# Side-Chain Choices in a Minibinder for a Pentapeptide Repeat Protein

The target is a pentapeptide repeat-containing protein from Alphaproteobacteria.

Target sequence: MKSILLTALLALVLQAAPLRAEPSPEVETRVAGILAMQFKSIINCERCDLREANFDGQFLRLAAFQKTDLRGARFRRADITGIHLNRAKLDGATFSGANMAGAVLTGASLRGADLRNARLDAVRMSGADFTGANLSGANLRMLEYVEGTSFADVTAHGTIFRHAYLGRVNLAGGDFSGADFTRSKGLANAQLAEACGDEHTILPPGLNIPFCKSGN

Its site is built from loops that mix nonpolar side chains, charged groups and exposed backbone. A 65-residue minibinder meets this surface with two helices and neighboring loops.

Starting binder sequence: FDFNVDAPDDDVDDDDPPEDQKFRKLFREFHKLIDELMAKGNYGDKSLAEKLEQFIDIIQERFVK

This is the structural model for those sequences.
């Protein structure tokens, strides 16, 4: 009786163990090759498979990853200033604490990506899809290239949008509690009516945002 | 002054703090060089890569501090 319960508990613990997707051996080899070259030239891995790749803490400034499959890839606290991610697949990728200032994300998919506390100053993001991403604490000031960008269903607690152009950006379902839109431009009340914020959300004059409902 | 921040007039934000105006101009020049790199496909162009790294160092020094 006791050994059956212990065996069942052990099996339950093993089945409930957190699962982390691991990169394939081919991706691990490709990552090693990238890191061996990172100080010799601008890295070019256009159209690569880098799913689940681990670049945490790495320095990949200006890397050319256009159309690369980076789903589930990790860039936590990486320096990826000016990285080229045009039309990259970044769904579920993590950039928490990364420096992405001046990155080019045109047409990229970042659905469900973790961008908490990332630096996204002056990022070019026309046509990028951030649906369901977490932007809490991220810095997105000075945006200019946002045509076709979606921030649908984002969590953007305390996110900085100072001096950002946000005309016609999709905000629907987003939570902008505590977000700072000081001197942002192009926002309309019709956009904000589809989102929510709180008493700490800072808006340009003449704009209003509904308060988020409890438990959302 | 190591770079030209007198980009063409974009009268979007004359209320910006002077440092933010300089950053906006710096990033516009940075993106012009990136566009040149992408258009030519010269990822091994050492001269262009060095110019881009110099811009990054200026951005990091003034911005991250």

All structures and outcomes here are computed predictions, untested by experiment. Each trial makes replacements in the baseline, the best binder so far.

## Trial 1

What happens with D20E, F23W and H31E, all in the binder's first helix?

Prediction: Together they are predicted to diminish binding sharply. In the baseline, Asp20 forms a salt bridge with target Arg141, Asp20 and Phe23 touch target Met142, and His31 hydrogen-bonds to the target's Gly102 backbone. The variant cannot be placed reliably, so contacts cannot explain the loss. The baseline stays.

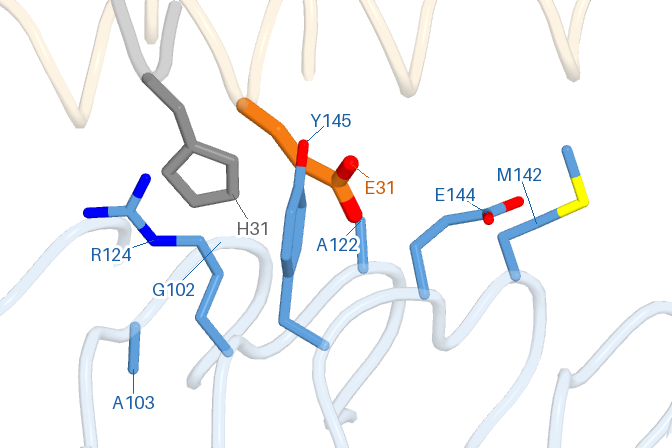
H31E, with the old side chain gray, the new one orange, and target residues including Gly102, Arg124 and Glu144 blue. Each close-up shows one of several predicted models, with close polar atoms joined by dashes; the text counts only contacts that most of the models share.

## Trial 2

How does the binder fare with H31Y, Y43N in the loop between the helices, and I56E in the second helix?

Prediction: Predicted affinity decreases greatly. Besides altering His31, these replacements remove Tyr43's ring from target Ile42, Asn44 and Ala64, and put a charge where Ile56 meets target Arg61, Leu62 and Thr81. Lost nonpolar packing may contribute, but no dependable complex emerges.

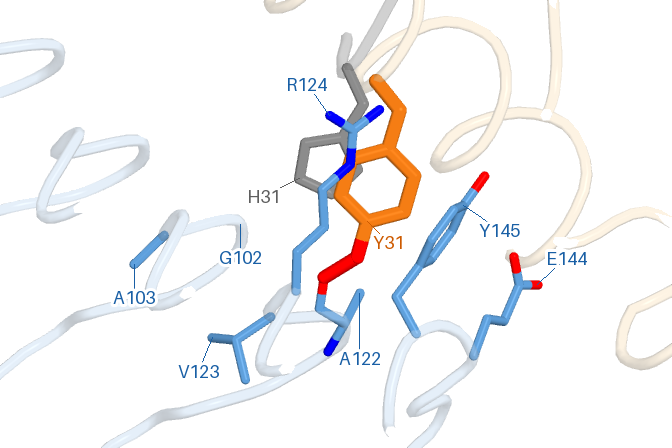
H31Y beside target Gly102, Ala122 and Arg124.

## Trial 3

What does R24A do in the first helix?

Prediction: It is predicted to diminish binding. Binder Arg24 lies against target Met142, pairs with Glu144 and hydrogen-bonds to the His163 backbone. Alanine is probably too small to cover this patch, although the variant's placement is uncertain.

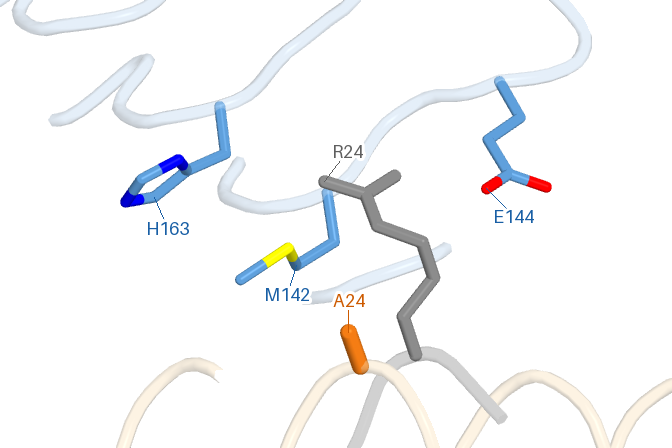
R24A beside target Met142, Glu144 and His163.

## Trial 4

And if R24E reverses the charge there?

Prediction: Predicted affinity decreases. A carboxylate replacing the salt-bridge partner of target Glu144 could repel it, and would poorly suit the target's nonpolar Met142. No trustworthy arrangement is available to confirm this, and the starting design remains the baseline.

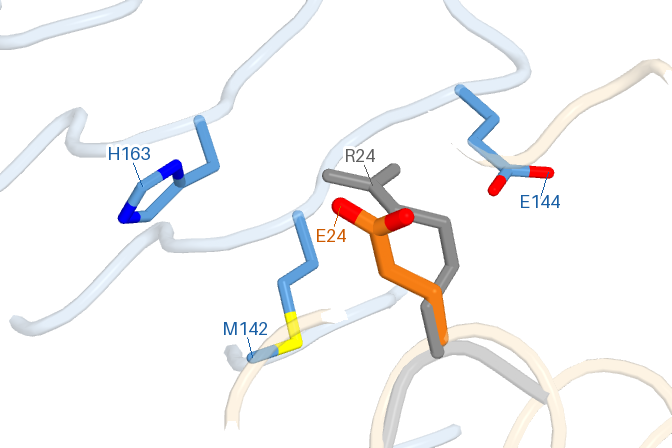
R24E with target Met142, Glu144 and His163.

## Trial 5

What follows when I34Q puts a polar side chain in the first helix?

Prediction: This replacement is predicted to boost binding. Binder Ile34 only grazes the target, whereas Gln34 hydrogen-bonds to target Arg124 and the backbones of Gly82 and Gly102. Glycine leaves its backbone accessible, which likely suits glutamine's amide. Although binder Asp20 loses its salt bridge, I34Q joins the baseline.

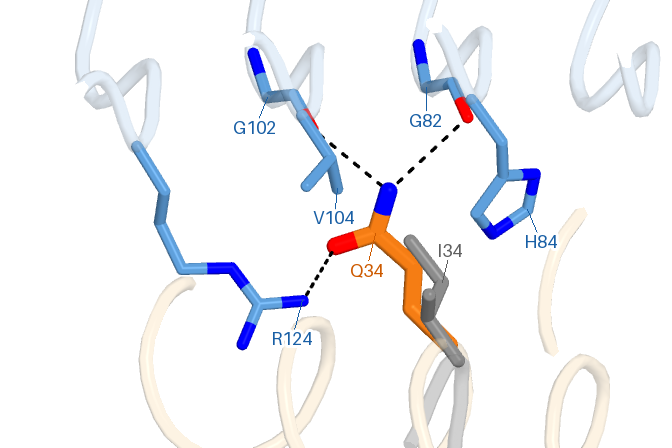
I34Q among target Gly82, Gly102 and Arg124.

## Trial 6

What about R24N and D35E in the first helix, with Y43F in the connecting loop?

Prediction: Predicted affinity decreases. Asparagine lacks the charge that pairs with target Glu144, glutamate lengthens the partner of target Arg124, and phenylalanine lacks the hydroxyl of Tyr43, which hydrogen-bonds to target Gln66. Any of these could matter, and the model settles on no clear arrangement.

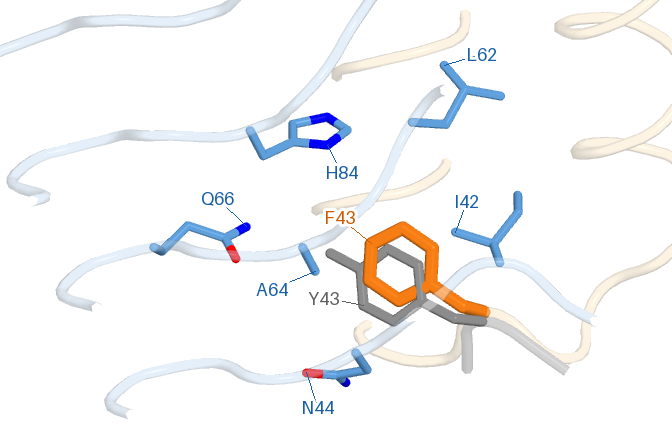
Y43F near target Ile42, Ala64 and Gln66.

## Trial 7

How does the design respond to I59Y in the second helix?

Prediction: Predicted affinity increases. Binder Ile59 scarcely reaches target Ala101. Tyr59 rests against target Ala101 and Asp121 and hydrogen-bonds to the latter, so its longer reach and polar tip plausibly explain the gain. Binder Gln60 loses hydrogen bonds to target Asp79 and Thr81, but I59Y is carried forward.

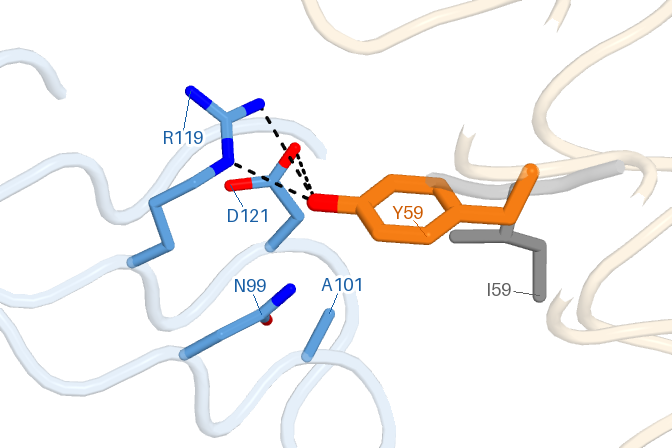
I59Y with target Ala101, Arg119 and Asp121.

## Trial 8

What comes of combining D20E and Y59D with V64W, near the binder's C-terminus?

Prediction: The combination is predicted to diminish binding greatly. Glu20 keeps the baseline's hydrogen bond to target His163, and Trp64 extends valine's contact with target Arg119 to Asp121, Arg141 and Met142. However, Asp59 makes no lasting contact, and the binder shifts. Trading tyrosine for a negative charge near target Asp121 is a plausible cause, though it is not isolated here.

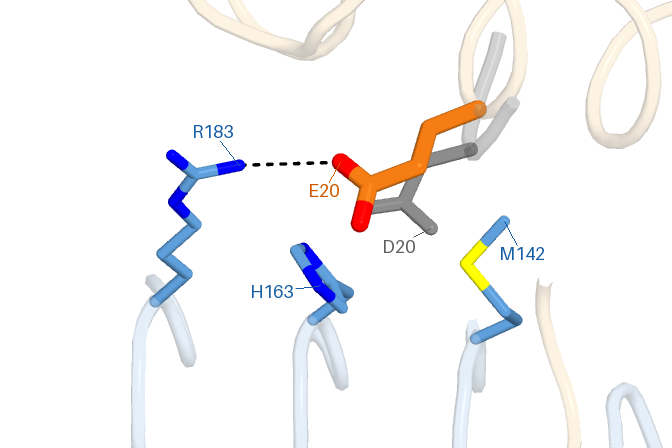
D20E beside target Met142, His163 and Arg183.

## Trial 9

Where do N4D in the opening loop, R24I in the first helix and A49N in the second lead?

Prediction: Predicted affinity increases. Binder position 4 has no stable contact before or after, and position 49 still touches target Ile42. Ile24 gives up arginine's salt bridge but lies against target Met142 and His163, and removes a positive charge near target Lys185. Nonpolar packing may suit this patch, though no replacement earns the credit alone. All three enter the baseline.

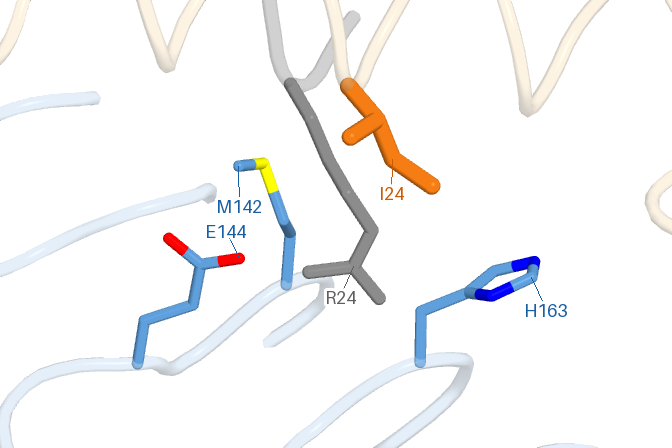
R24I near target Met142, Glu144 and His163.

## Trial 10

What is the effect of H31F and M38L in the first helix, together with Y59H?

Prediction: Predicted affinity decreases steeply. Phe31 still fits against the target but cannot make histidine's side-chain hydrogen bond to the target's Ala122 backbone. Position 38 moves from target Val104 to Arg124, and His59 loses tyrosine's hydrogen bonds to target Arg119 and Asp121. The missing polar contacts may share the blame.

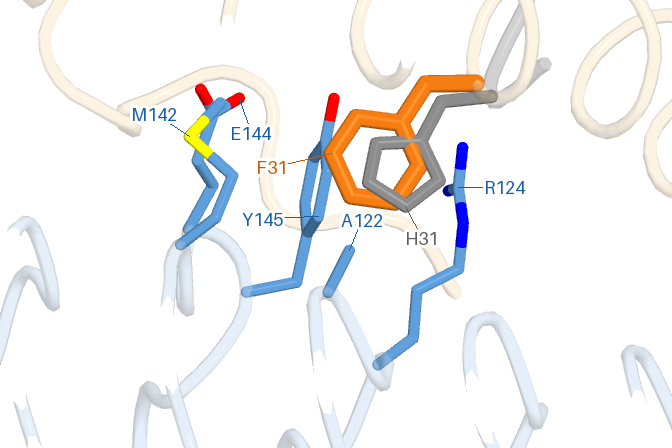
H31F among target Ala122, Arg124, Glu144 and Tyr145.

## Trial 11

What does D14P do in the opening loop?

Prediction: Predicted affinity is about unchanged. Neither aspartate nor proline holds a contact with the target, which probably explains the tolerance. The baseline keeps Asp14.

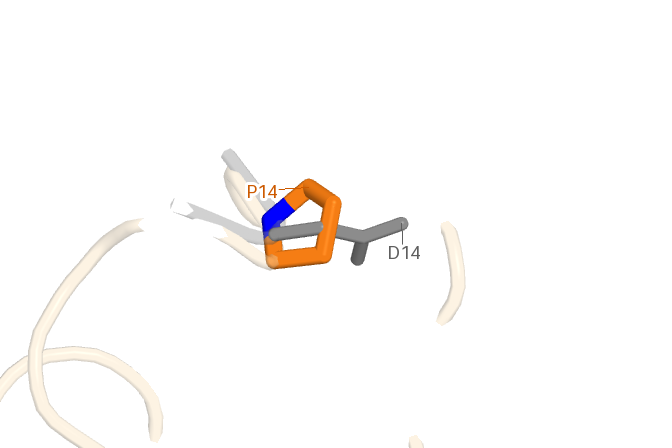
D14P, with no target residue close enough to draw.

## Trial 12

How does Q34M play out in the first helix?

Prediction: Methionine is predicted to diminish binding. It leans on target His84 but forfeits glutamine's hydrogen bonds to target Arg124 and the Gly102 backbone. Both isoleucine and methionine trail glutamine, suggesting that this position rewards hydrogen bonding over nonpolar bulk.

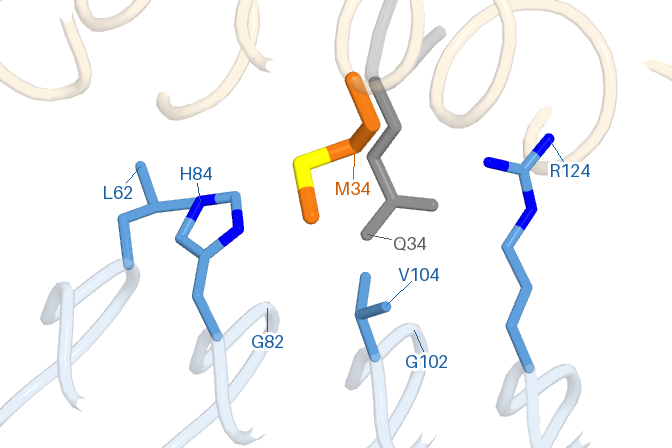
Q34M with target His84, Gly102 and Arg124.

## Trial 13

What if F23E exchanges a ring for a charge in the first helix?

Prediction: Predicted affinity holds roughly steady. Binder Phe23 touches target Asp121, Arg141 and Met142. Glu23 retains the Met142 contact and forms a salt bridge with Arg141, perhaps offset by repulsion from Asp121. Phe23 stays in the baseline.

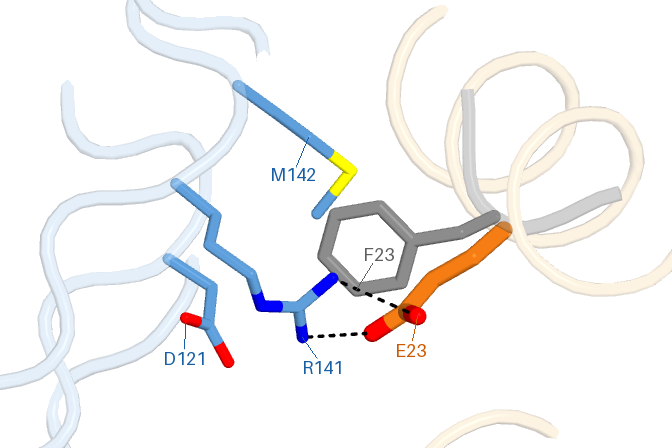
F23E beside target Asp121, Arg141 and Met142.

## Trial 14

How do the loop replacements D16N and Y43F combine with N49T in the second helix?

Prediction: They are predicted to diminish binding. Neutral Asn16 loses aspartate's salt bridge to target Arg183 and only brushes the surface. Phe43 exchanges contact with target Gln66 for Ile42, which position 49 continues to touch. The lost charge or hydroxyl could be responsible, but their effects cannot be separated.

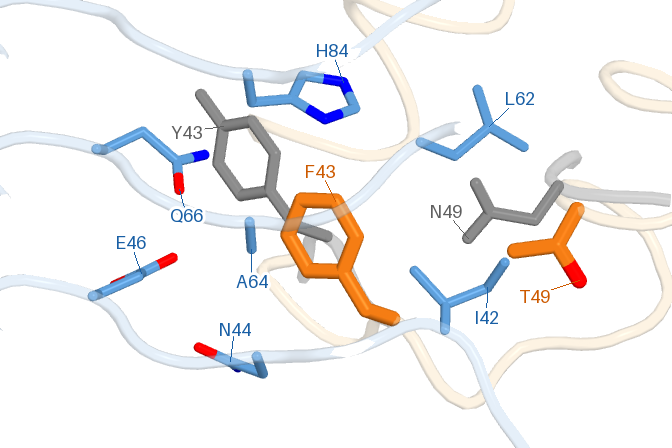
Y43F and N49T near target Ile42, Ala64, Gln66 and His84.

## Trial 15

What happens when F23L places a smaller nonpolar side chain in the first helix?

Prediction: There is little change in predicted affinity. Leu23 loses the ring's contacts with target Asp121 and Arg141 but, like glutamate, keeps the one with Met142, which may be enough. The baseline is retained.

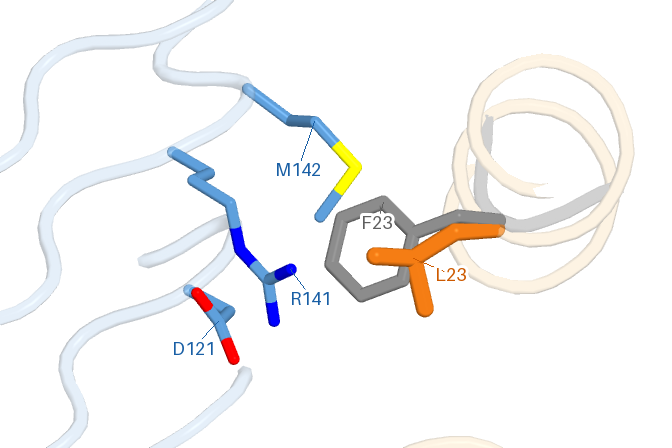
F23L with target Asp121, Arg141 and Met142.

## What the target wants from a binder

The best design comes from trial 9 and carries N4D, R24I, I34Q, A49N and I59Y. Its predicted affinity is far above that of the start, and its interface is modelled with confidence.

Final binder sequence: FDFDVDAPDDDVDDDDPPEDQKFIKLFREFHKLQDELMAKGNYGDKSLNEKLEQFIDIYQERFVK

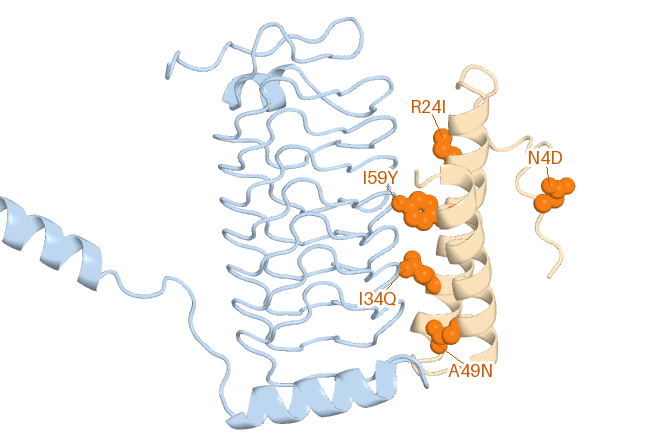
The final complex, with the target pale blue, the binder pale orange and side chains that differ from the start as orange spheres.

The predictions most clearly favor glutamine at binder position 34, hydrogen-bonding to the target's Gly102 backbone and Arg124, and tyrosine at 59, reaching target Arg119 and Asp121. Combined replacements lend weaker support to isoleucine at 24, a hydrogen-bonding histidine at 31, aspartate at 16 and tyrosine at 43.

Around these, binder Phe27, Phe30, Leu52 and Ile56 supply nonpolar packing, while binder Arg28, Asp35 and Asp57 pair with target Glu144, Arg124 and Arg61, respectively. None of these is varied alone. Binder positions 14 and 23 tolerate the single replacements tried.

The predictions disfavor alanine or glutamate at 24, nonpolar side chains at 34, and combinations that give up His31 or Tyr59.